Mutating a nanobody against the pilus subunit FimI

The target is the type 1 pili subunit FimI from Pseudomonas: MKKSLVLSLGLLTGLASNAAFASGSIFFEGRITPETCPIEIVNPGDGNVSDRVAMGEIPMGRFPAANVEVRGASFNIRVPDKTVCSISEDNAFVKFDGAADASGDYFSIGNSAGTAENISIVIRDKSKASIKPGGTSVDYPLNATGPTDLRFDAYYRSTASTVTHGLASAQVRYTVDYQ

The starting nanobody, numbered sequentially along its chain: QVQLVESGGGSVQAGGSLRLSCAASGNISNFFMFGWFRQAPGKEREGVAALRVNNGQPYYADSVKGRFTVSLDNAKNTVYLQMNSLKPEDTALYYCAAADPDRPARKFKLEDYDYWGQGTQVTVSA

Predicted structure:
């Protein structure tokens, strides 16, 4: 409708500060990946998904000397189709973390009351090499389409000439990464 | 801080061989990856070979597969690059690099490597 003409006149006095500056840019670059990259532990015999790998019951007589290995179980770590997890790399590998036995080479089953003595757990990748606590597997080629199963074998290993019976369990954390 | 010192560079005729060494001041078993990189005059630095420390898994650029071999000697705290059947296009300044395990380095991504040597010159004459 009608314009009101209001003129505000202000006198501002200020001191300009003359400072020499060095300036530049920092370039931050990275990626936030999809949260739902469902890595699964799969039994290769029946296809069941479980975060528990059943080693079975192994008679102590299977360990007549030190350094004898008896396979308890096989398990797959299943990487979904590359597009589900936005994976651009062609290979996967797995890091396994857990408590080490006295040698540092194998996974400890602990030493609480009721635990078997002189037994460790060994994880072997497809190359048959053992993976130390904190170590990584060899690379597994990823399928171009569909999921990829990374096969591992878990063994009990005697660490002395005489073993004792008892519980033989370990909690092992896995992390899948790509090359 | 970790220091890497390359050695073994020099001049050789095409078809010849050289072995580069990278001596590390720290315990090399504590790293995730060692890499060999090279930079020819007027070109960008490129990955040549890499070695995953804990299991010995090697990686090679396509241009050097079958001719170069990366290896590691824990007792000598040294990484090697054996270069066979050298070609004039292999002429470059060769760098050793190492990556800590806290962020697993991608085999040939320069930005993933934490420590760098000063380089050793390799010259291959026709």
């Amino acid at each position: 409708m009608k314009k009101s003409l209001v003129l505000s006149l202000g006198l501002l006095t200020g001191l300009a500060s003359n400072a020499a500056f060095a300036s530049g840019s920092i370039f931050f670059e990275g990626r936030i990946t999809p949260e739902t990259c469902p890595i699964e532990i799969v039994n290769p015999g029946d296809g069941n998904v479980s975060d528990r790998v059943a080693m079975g019951e192994i008679p102590m007589g299977r360990f007549p000397a030190a350094n004898v290995e008896v396979r308890g179980a096989s398990f797959n770590i299943r990487v979904p189709d590359k597009t589900v997890c936005s994976i651009s790399e062609d290979n996967a590998f797995v890091k396994f973390d857990g408590a080490a036995d006295a040698s540092g080479d194998y996974f400890s089953i602990g030493n609480s009351a009721g635990t078997a003595e002189n037994i460790s757990i060994v994880i072997r990748d497809k190359s048959k090499a053992s993976i130390k606590p904190g170590g990584t597997s060899v690379d597994y080629p990823l399928n171009a389409t569909g999921p990829t199963d990374l096969r591992f074998d878990a063994y009990y290993r005697s660490t002395a000439s005489t073993v004792t019976h008892g519980l033989a369990s370990a909690q092992v954390r896995y992390t899948v990464d790509y090359q | 801080q970790v220091q890497l010192v390359e050695s073994g560079g020099g001049s050789v005729q095409a078809g010849g061989s050289l072995r580069l060494s990278c001596a590390a001041s720290g315990n090399i078993s504590n790293f995730f990856m060692f890499g060999w990189f090279r930079q020819a005059p007027g070109k960008e630095r490129e990955g040549v070979a890499a070695l995953r420390v804990n299991n010995g898994q090697p990686y090679y650029a396509d241009s050097v597969k079958g001719r170069f071999t990366v290896s590691l000697d824990n007792a000598k705290n040294t990484v090697y690059l054996q270069m066979n059947s050298l070609k004039p296009e292999d002429t470059a300044l060769y760098y050793c690099a190492a990556a800590d395990p806290d962020r697993p380095a991608r085999k040939f991504k320069l930005e993933d490597y934490d420590y760098w040597g000063q380089g050793t010159q390799v010259t291959v004459s026709a």

All structures and binding outcomes here come from computation rather than measurement.

The first round makes D102N/P104R in the binder's CDR3, and predicted engagement of the target intensifies. P104 only grazes the target's F93 and D177, whereas R104 forms a salt bridge with D177. Position 102 goes from no stable contact to a faint one with the target's E29, and the binder's Q57 gains a hydrogen bond to the backbone of target D139. The new charge pair is a plausible cause, but the mutations arrive together, so neither can be credited alone. Both are kept in the parent sequence, the best design so far.

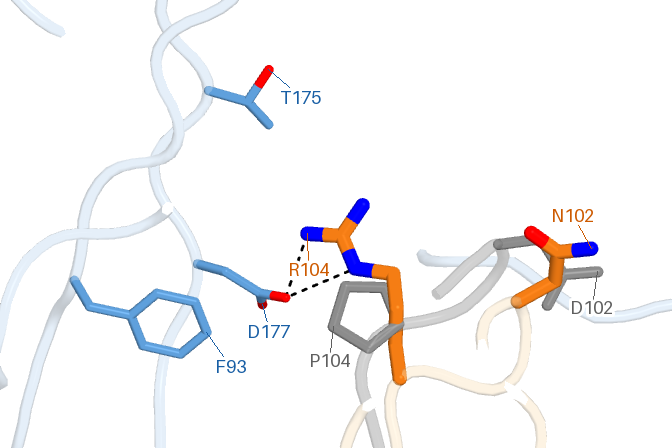
D102N/P104R with target F93, T175 and D177, showing old side chains in gray, new ones in orange and target residues in blue. Dashes in these pictures mark polar contacts in a single prediction; the text goes by what most predictions agree on, which may be fewer bonds.

The modeled complex suggests that N55F, in CDR2, greatly loosens binding. N55 hydrogen-bonds to the backbone of T136 and S137 in a target loop. A phenyl ring cannot make those bonds and needs more room, which may be why the variant has no reliable docked structure. N55 stays.

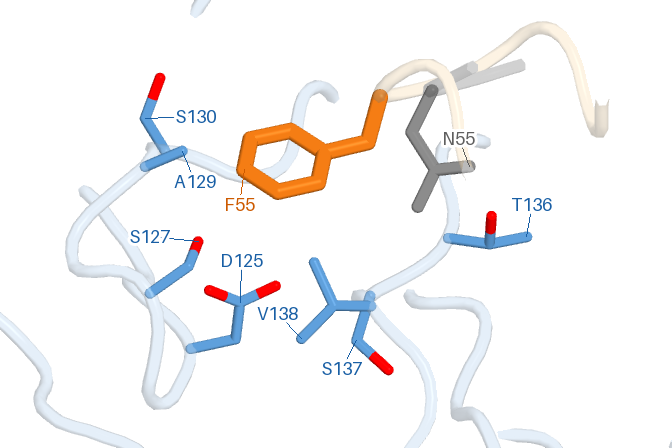
N55F with nearby target residues, including T136, S137 and V138.

Were the binder to take on R103N in CDR3, predicted binding would be about the same. R103 only brushes the target's E29, and N103 has no lasting contact. Opposite charges apparently contribute little when they hardly meet. The parent sequence keeps R103.

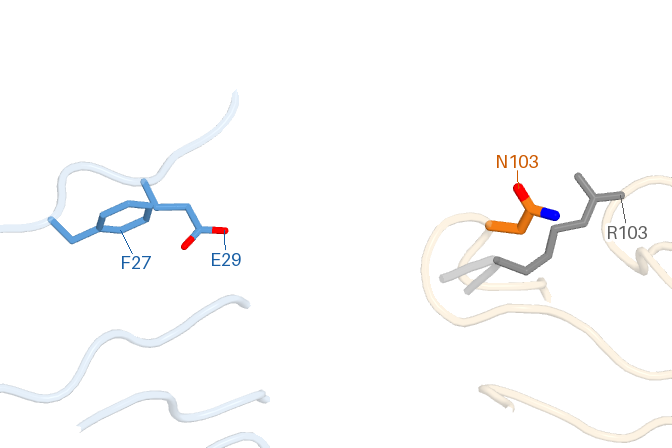
R103N with target F27 and E29.

With R52L/A105F, spanning CDR2 and CDR3, predicted engagement wanes sharply. R52 rests against the target's F93, hydrogen-bonds to T136 and the backbone of S137, and forms a salt bridge with D139. The binder's A105 hydrogen-bonds through its backbone to target Q179. Leucine cannot supply arginine's polar contacts, and phenylalanine adds bulk where the binder's backbone lies close to the target. The variant cannot be placed with confidence, and this round does not separate the two effects. Neither mutation is kept.

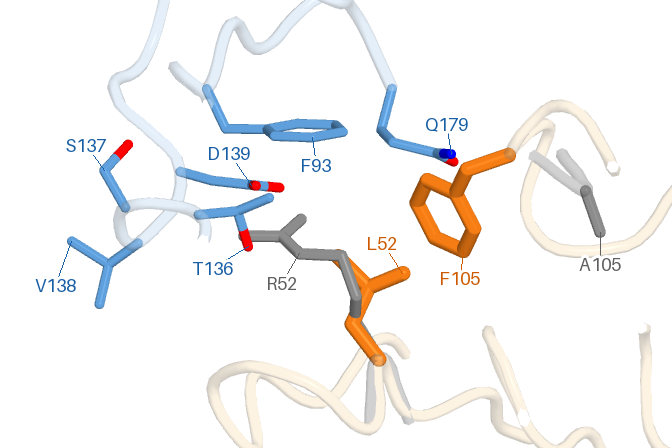
R52L/A105F laid onto the parent's pose, with target F93, the T136 to D139 stretch and Q179.

Modeling indicates that N54D, in CDR2, tightens binding. N54 lies against the target's T136 and hydrogen-bonds to it. D54 preserves these contacts and also bonds to that residue's backbone. Aspartate is nearly the same shape as asparagine, but its carboxylate is a stronger hydrogen-bond acceptor, which probably suits the hydroxyl and backbone NH of a threonine. N54D joins the parent sequence.

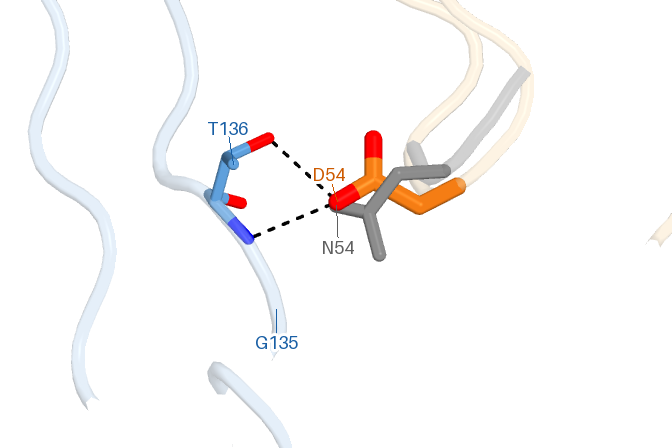
N54D with target G135 and T136.

Were the binder to adopt R106K in CDR3, the expected result would be better binding. R106 makes only glancing contact with the target's Q179. K106 forms salt bridges with target E89 and D177 and hydrogen-bonds to the backbone of Y178. Since the charge is unchanged, the likely explanation is fit: lysine's compact ammonium group may settle between these partners where arginine's broad guanidinium does not. Even a conservative mutation can change a residue's role. R106K is carried forward.

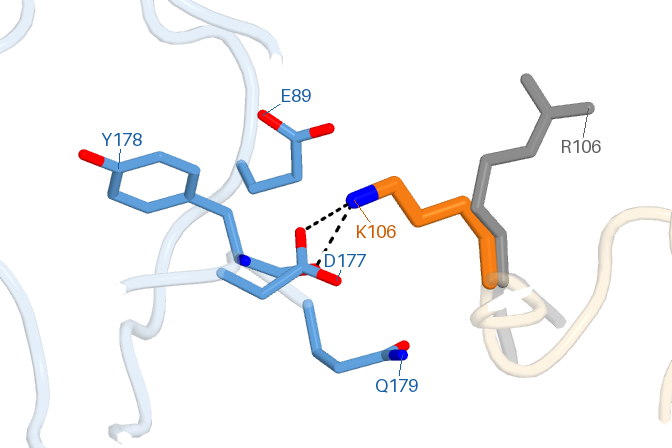
R106K with target E89, D177, Y178 and Q179.

Predicted engagement weakens with K107T, at the next CDR3 position. Both residues hydrogen-bond through their own backbone to the target's Q179. The lysine side chain also bonds to the backbone of Q179, while threonine bonds to its side chain instead. These similar contacts do not fully explain the loss. Q179 ends the target chain as modeled, so a long, positive side chain may be the better partner for its terminal carboxylate. K107 remains.

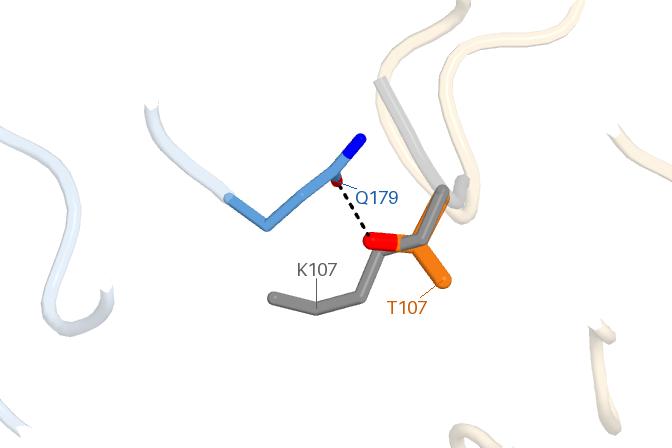
K107T with target Q179.

The computed complex suggests that K106I loosens binding. The salt bridges to the target's E89 and D177 disappear, as does the hydrogen bond to the Y178 backbone, and isoleucine merely skims E89, Y178 and Q179. Taken with the arginine result, this implies that the site rewards a positive charge that can actually reach its acidic partners. The parent sequence retains K106.

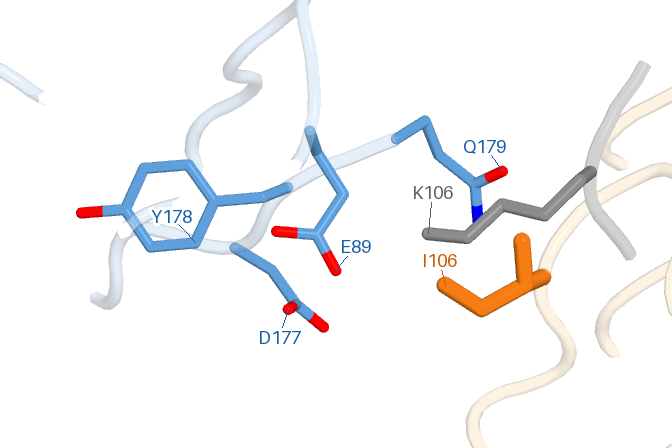
K106I with target E89, D177, Y178 and Q179.

Introducing R52D into CDR2 would bring a large predicted loss of binding. Aspartate is probably too short to span the target's F93, T136 and S137 as arginine does, and it replaces the salt-bridge partner of target D139 with a like charge. No dependable pose emerges. Here a mutation at position 52 is enough by itself to disrupt the modeled complex, and R52 is kept.

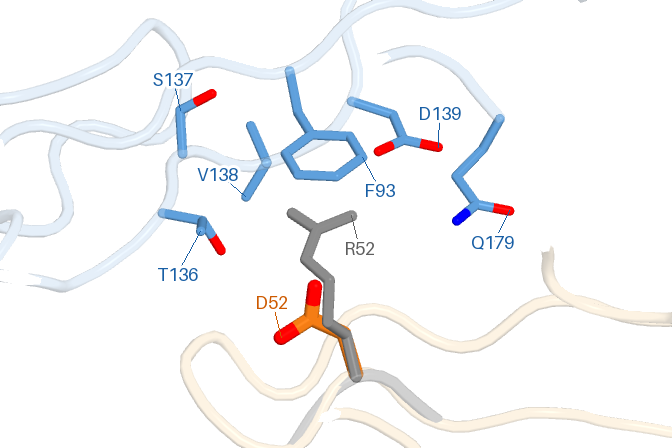
R52D laid onto the parent's pose, with target F93, the T136 to D139 stretch and Q179.

Engagement by the D54A variant is predicted to decline. D54 sits against the target's T136 and hydrogen-bonds to both its side chain and its backbone, while alanine scarcely reaches it. Trimming a side chain to a methyl group tests what the rest was doing, and the result supports a real contribution from the carboxylate. D54 stays in the parent sequence.

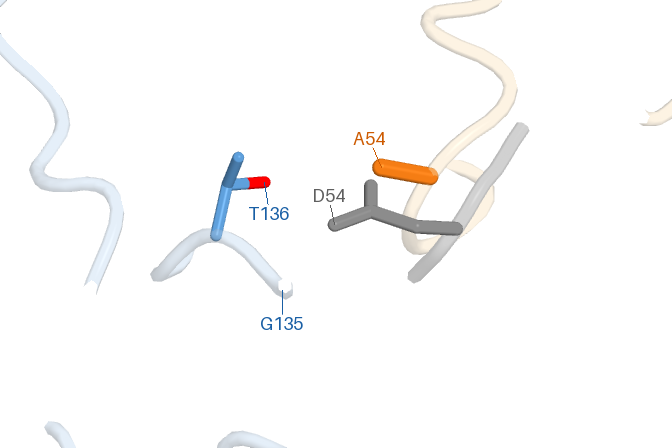
D54A with target G135 and T136.

According to the model, K106N/K107N in CDR3 loosens binding drastically. In the parent sequence, K106 engages the target's E89, D177 and Y178, and K107 holds Q179. Asparagine can hydrogen-bond, but it is shorter and neutral, and the variant finds no convincing position on the target. Replacing either lysine has already proved unfavorable, so the losses may compound, although those rounds used other residues and cannot apportion this one. Both lysines are retained.

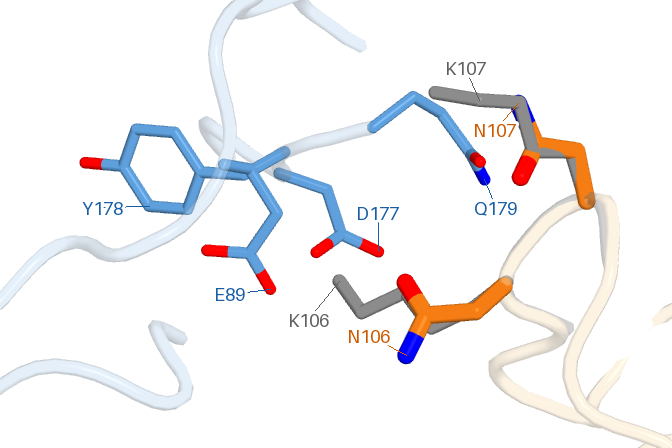
K106N/K107N laid onto the parent's pose, with target E89, D177, Y178 and Q179.

Were the binder to carry R52F, predicted binding would fall steeply. A phenyl ring could in principle pack against the target's F93, but it offers no hydrogen bonds to T136 or S137 and no charge for D139. The model gives no trustworthy complex. Every variant lacking R52 fares this way, which suggests that the site needs arginine's combination of reach, positive charge and hydrogen-bond donors. The parent sequence is unchanged.

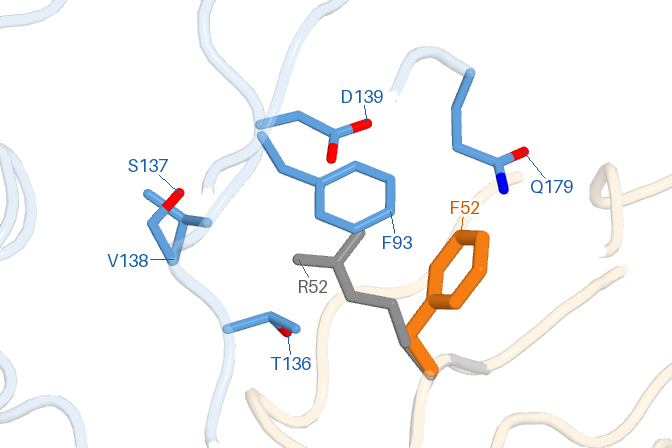
R52F laid onto the parent's pose, with target F93, the T136 to D139 stretch and Q179.

With D54K, predicted engagement drops severely, and the binding pose becomes uncertain. A short acceptor fitted to the target's T136 is exchanged for a long, positive donor. Crowding, or repulsion from K132 in the same stretch of the target, could explain why this costs more than alanine does. The series at binder position 54 points to a preference for a small hydrogen-bond acceptor, ideally an acidic one. D54 is kept.

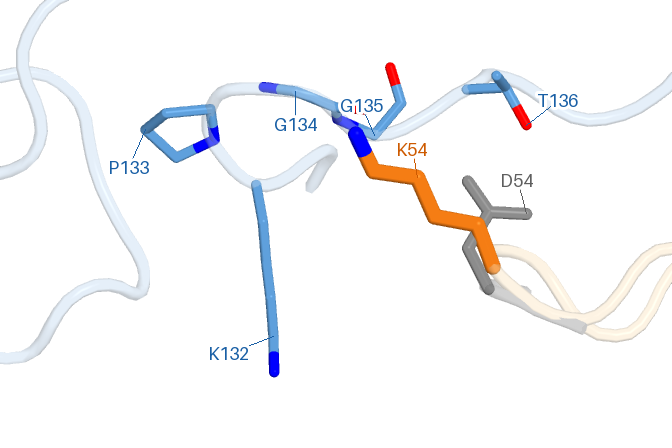
D54K laid onto the parent's pose, with the target stretch from K132 to T136.

The modeled complex suggests that Q57N, in CDR2, weakens binding. Q57 both hydrogen-bonds to the backbone of the target's D139 and packs against that residue. N57 keeps the bond but loses the packing. The two side chains share an amide and differ by one methylene, so the extra length seems to supply useful surface contact. The parent sequence keeps Q57.

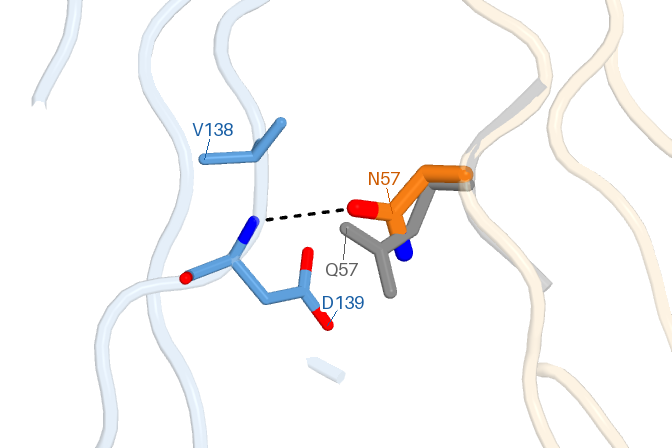
Q57N with target V138 and D139.

Were the binder to take on N55D/A105W, a major loss of binding would be expected. The mutations alter a CDR2 residue that bonds to the backbone of target T136 and S137, and a CDR3 residue whose backbone bonds to target Q179. Aspartate removes a hydrogen-bond donor, while tryptophan adds a very large ring. The variant has no well-defined pose, and either change could be responsible. Neither is carried forward.

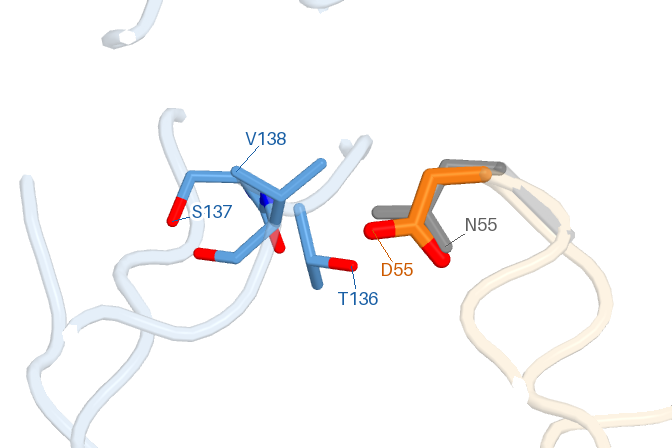
N55D/A105W laid onto the parent's pose, with target T136, S137 and V138.

Predicted engagement diminishes with F32L, in CDR1. The binder's F32 packs against the target's F93, but leucine makes no persistent contact. Both side chains are hydrophobic, so the size and flat face of the aromatic ring are probably what this contact requires. F32 remains.

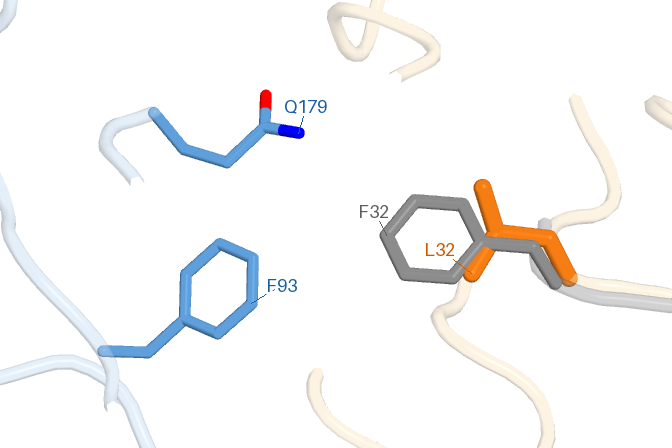
F32L with target F93 and Q179.

Modeling suggests that N55D alone greatly loosens binding, again leaving no credible pose. Asparagine's amide can donate hydrogen bonds to backbone carbonyls, a likely basis for its hold on the target's T136 and S137. Aspartate cannot, and neither can phenylalanine. N55D is therefore sufficient to account for the earlier double mutant's result, leaving the effect of A105W unknown. The same substitution is favorable at neighboring position 54, a reminder that each side chain must match the particular atoms it faces. N55 stays.

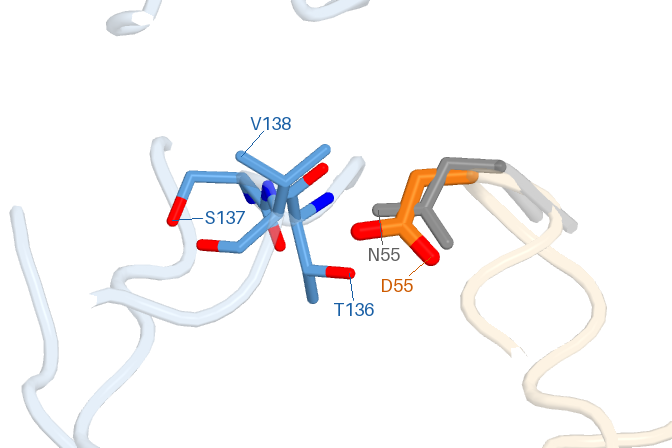
N55D laid onto the parent's pose, with target T136, S137 and V138.

The best design overall carries N54D/D102N/P104R/R106K. It is predicted to bind far better than the starting nanobody, with moderate confidence in the modeled interface.

Its sequence is: QVQLVESGGGSVQAGGSLRLSCAASGNISNFFMFGWFRQAPGKEREGVAALRVDNGQPYYADSVKGRFTVSLDNAKNTVYLQMNSLKPEDTALYYCAAADPNRRAKKFKLEDYDYWGQGTQVTVSA

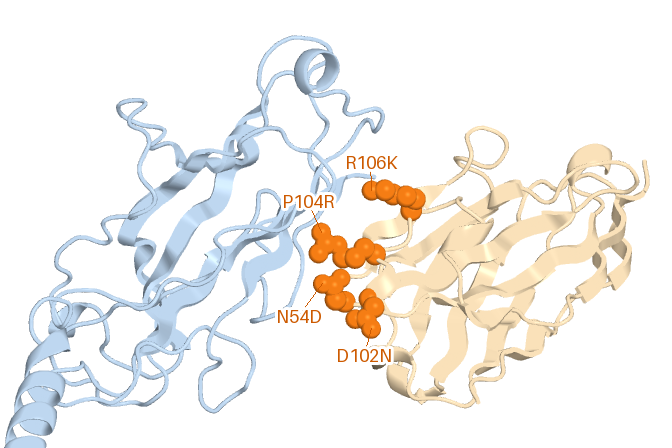
The final complex, with the target in pale blue, the binder in pale orange and side chains that differ from the start as orange spheres.

Along the target loop from T136 to D139, the predictions favor closely matched polar side chains in CDR2: arginine at 52, aspartate at 54, asparagine at 55 and glutamine at 57. The binder's Y59 also contacts target D139 and Q179, although it is never varied. The target's F93 is best met by an aromatic ring at binder position 32, with R52 alongside.

Around the target's E89 and D177 to Q179, the predictions favor well-placed positive charge from CDR3. That means lysine at 106 and 107, and probably arginine at 104, which is introduced only together with D102N. Binder position 103 appears to matter little. A105 contributes through its backbone, and bulky replacements there are tested only alongside other changes. The predictions disfavor replacing R52 or N55, putting alanine or lysine at 54, shrinking the side chains at 32 and 57, and neutralizing either CDR3 lysine.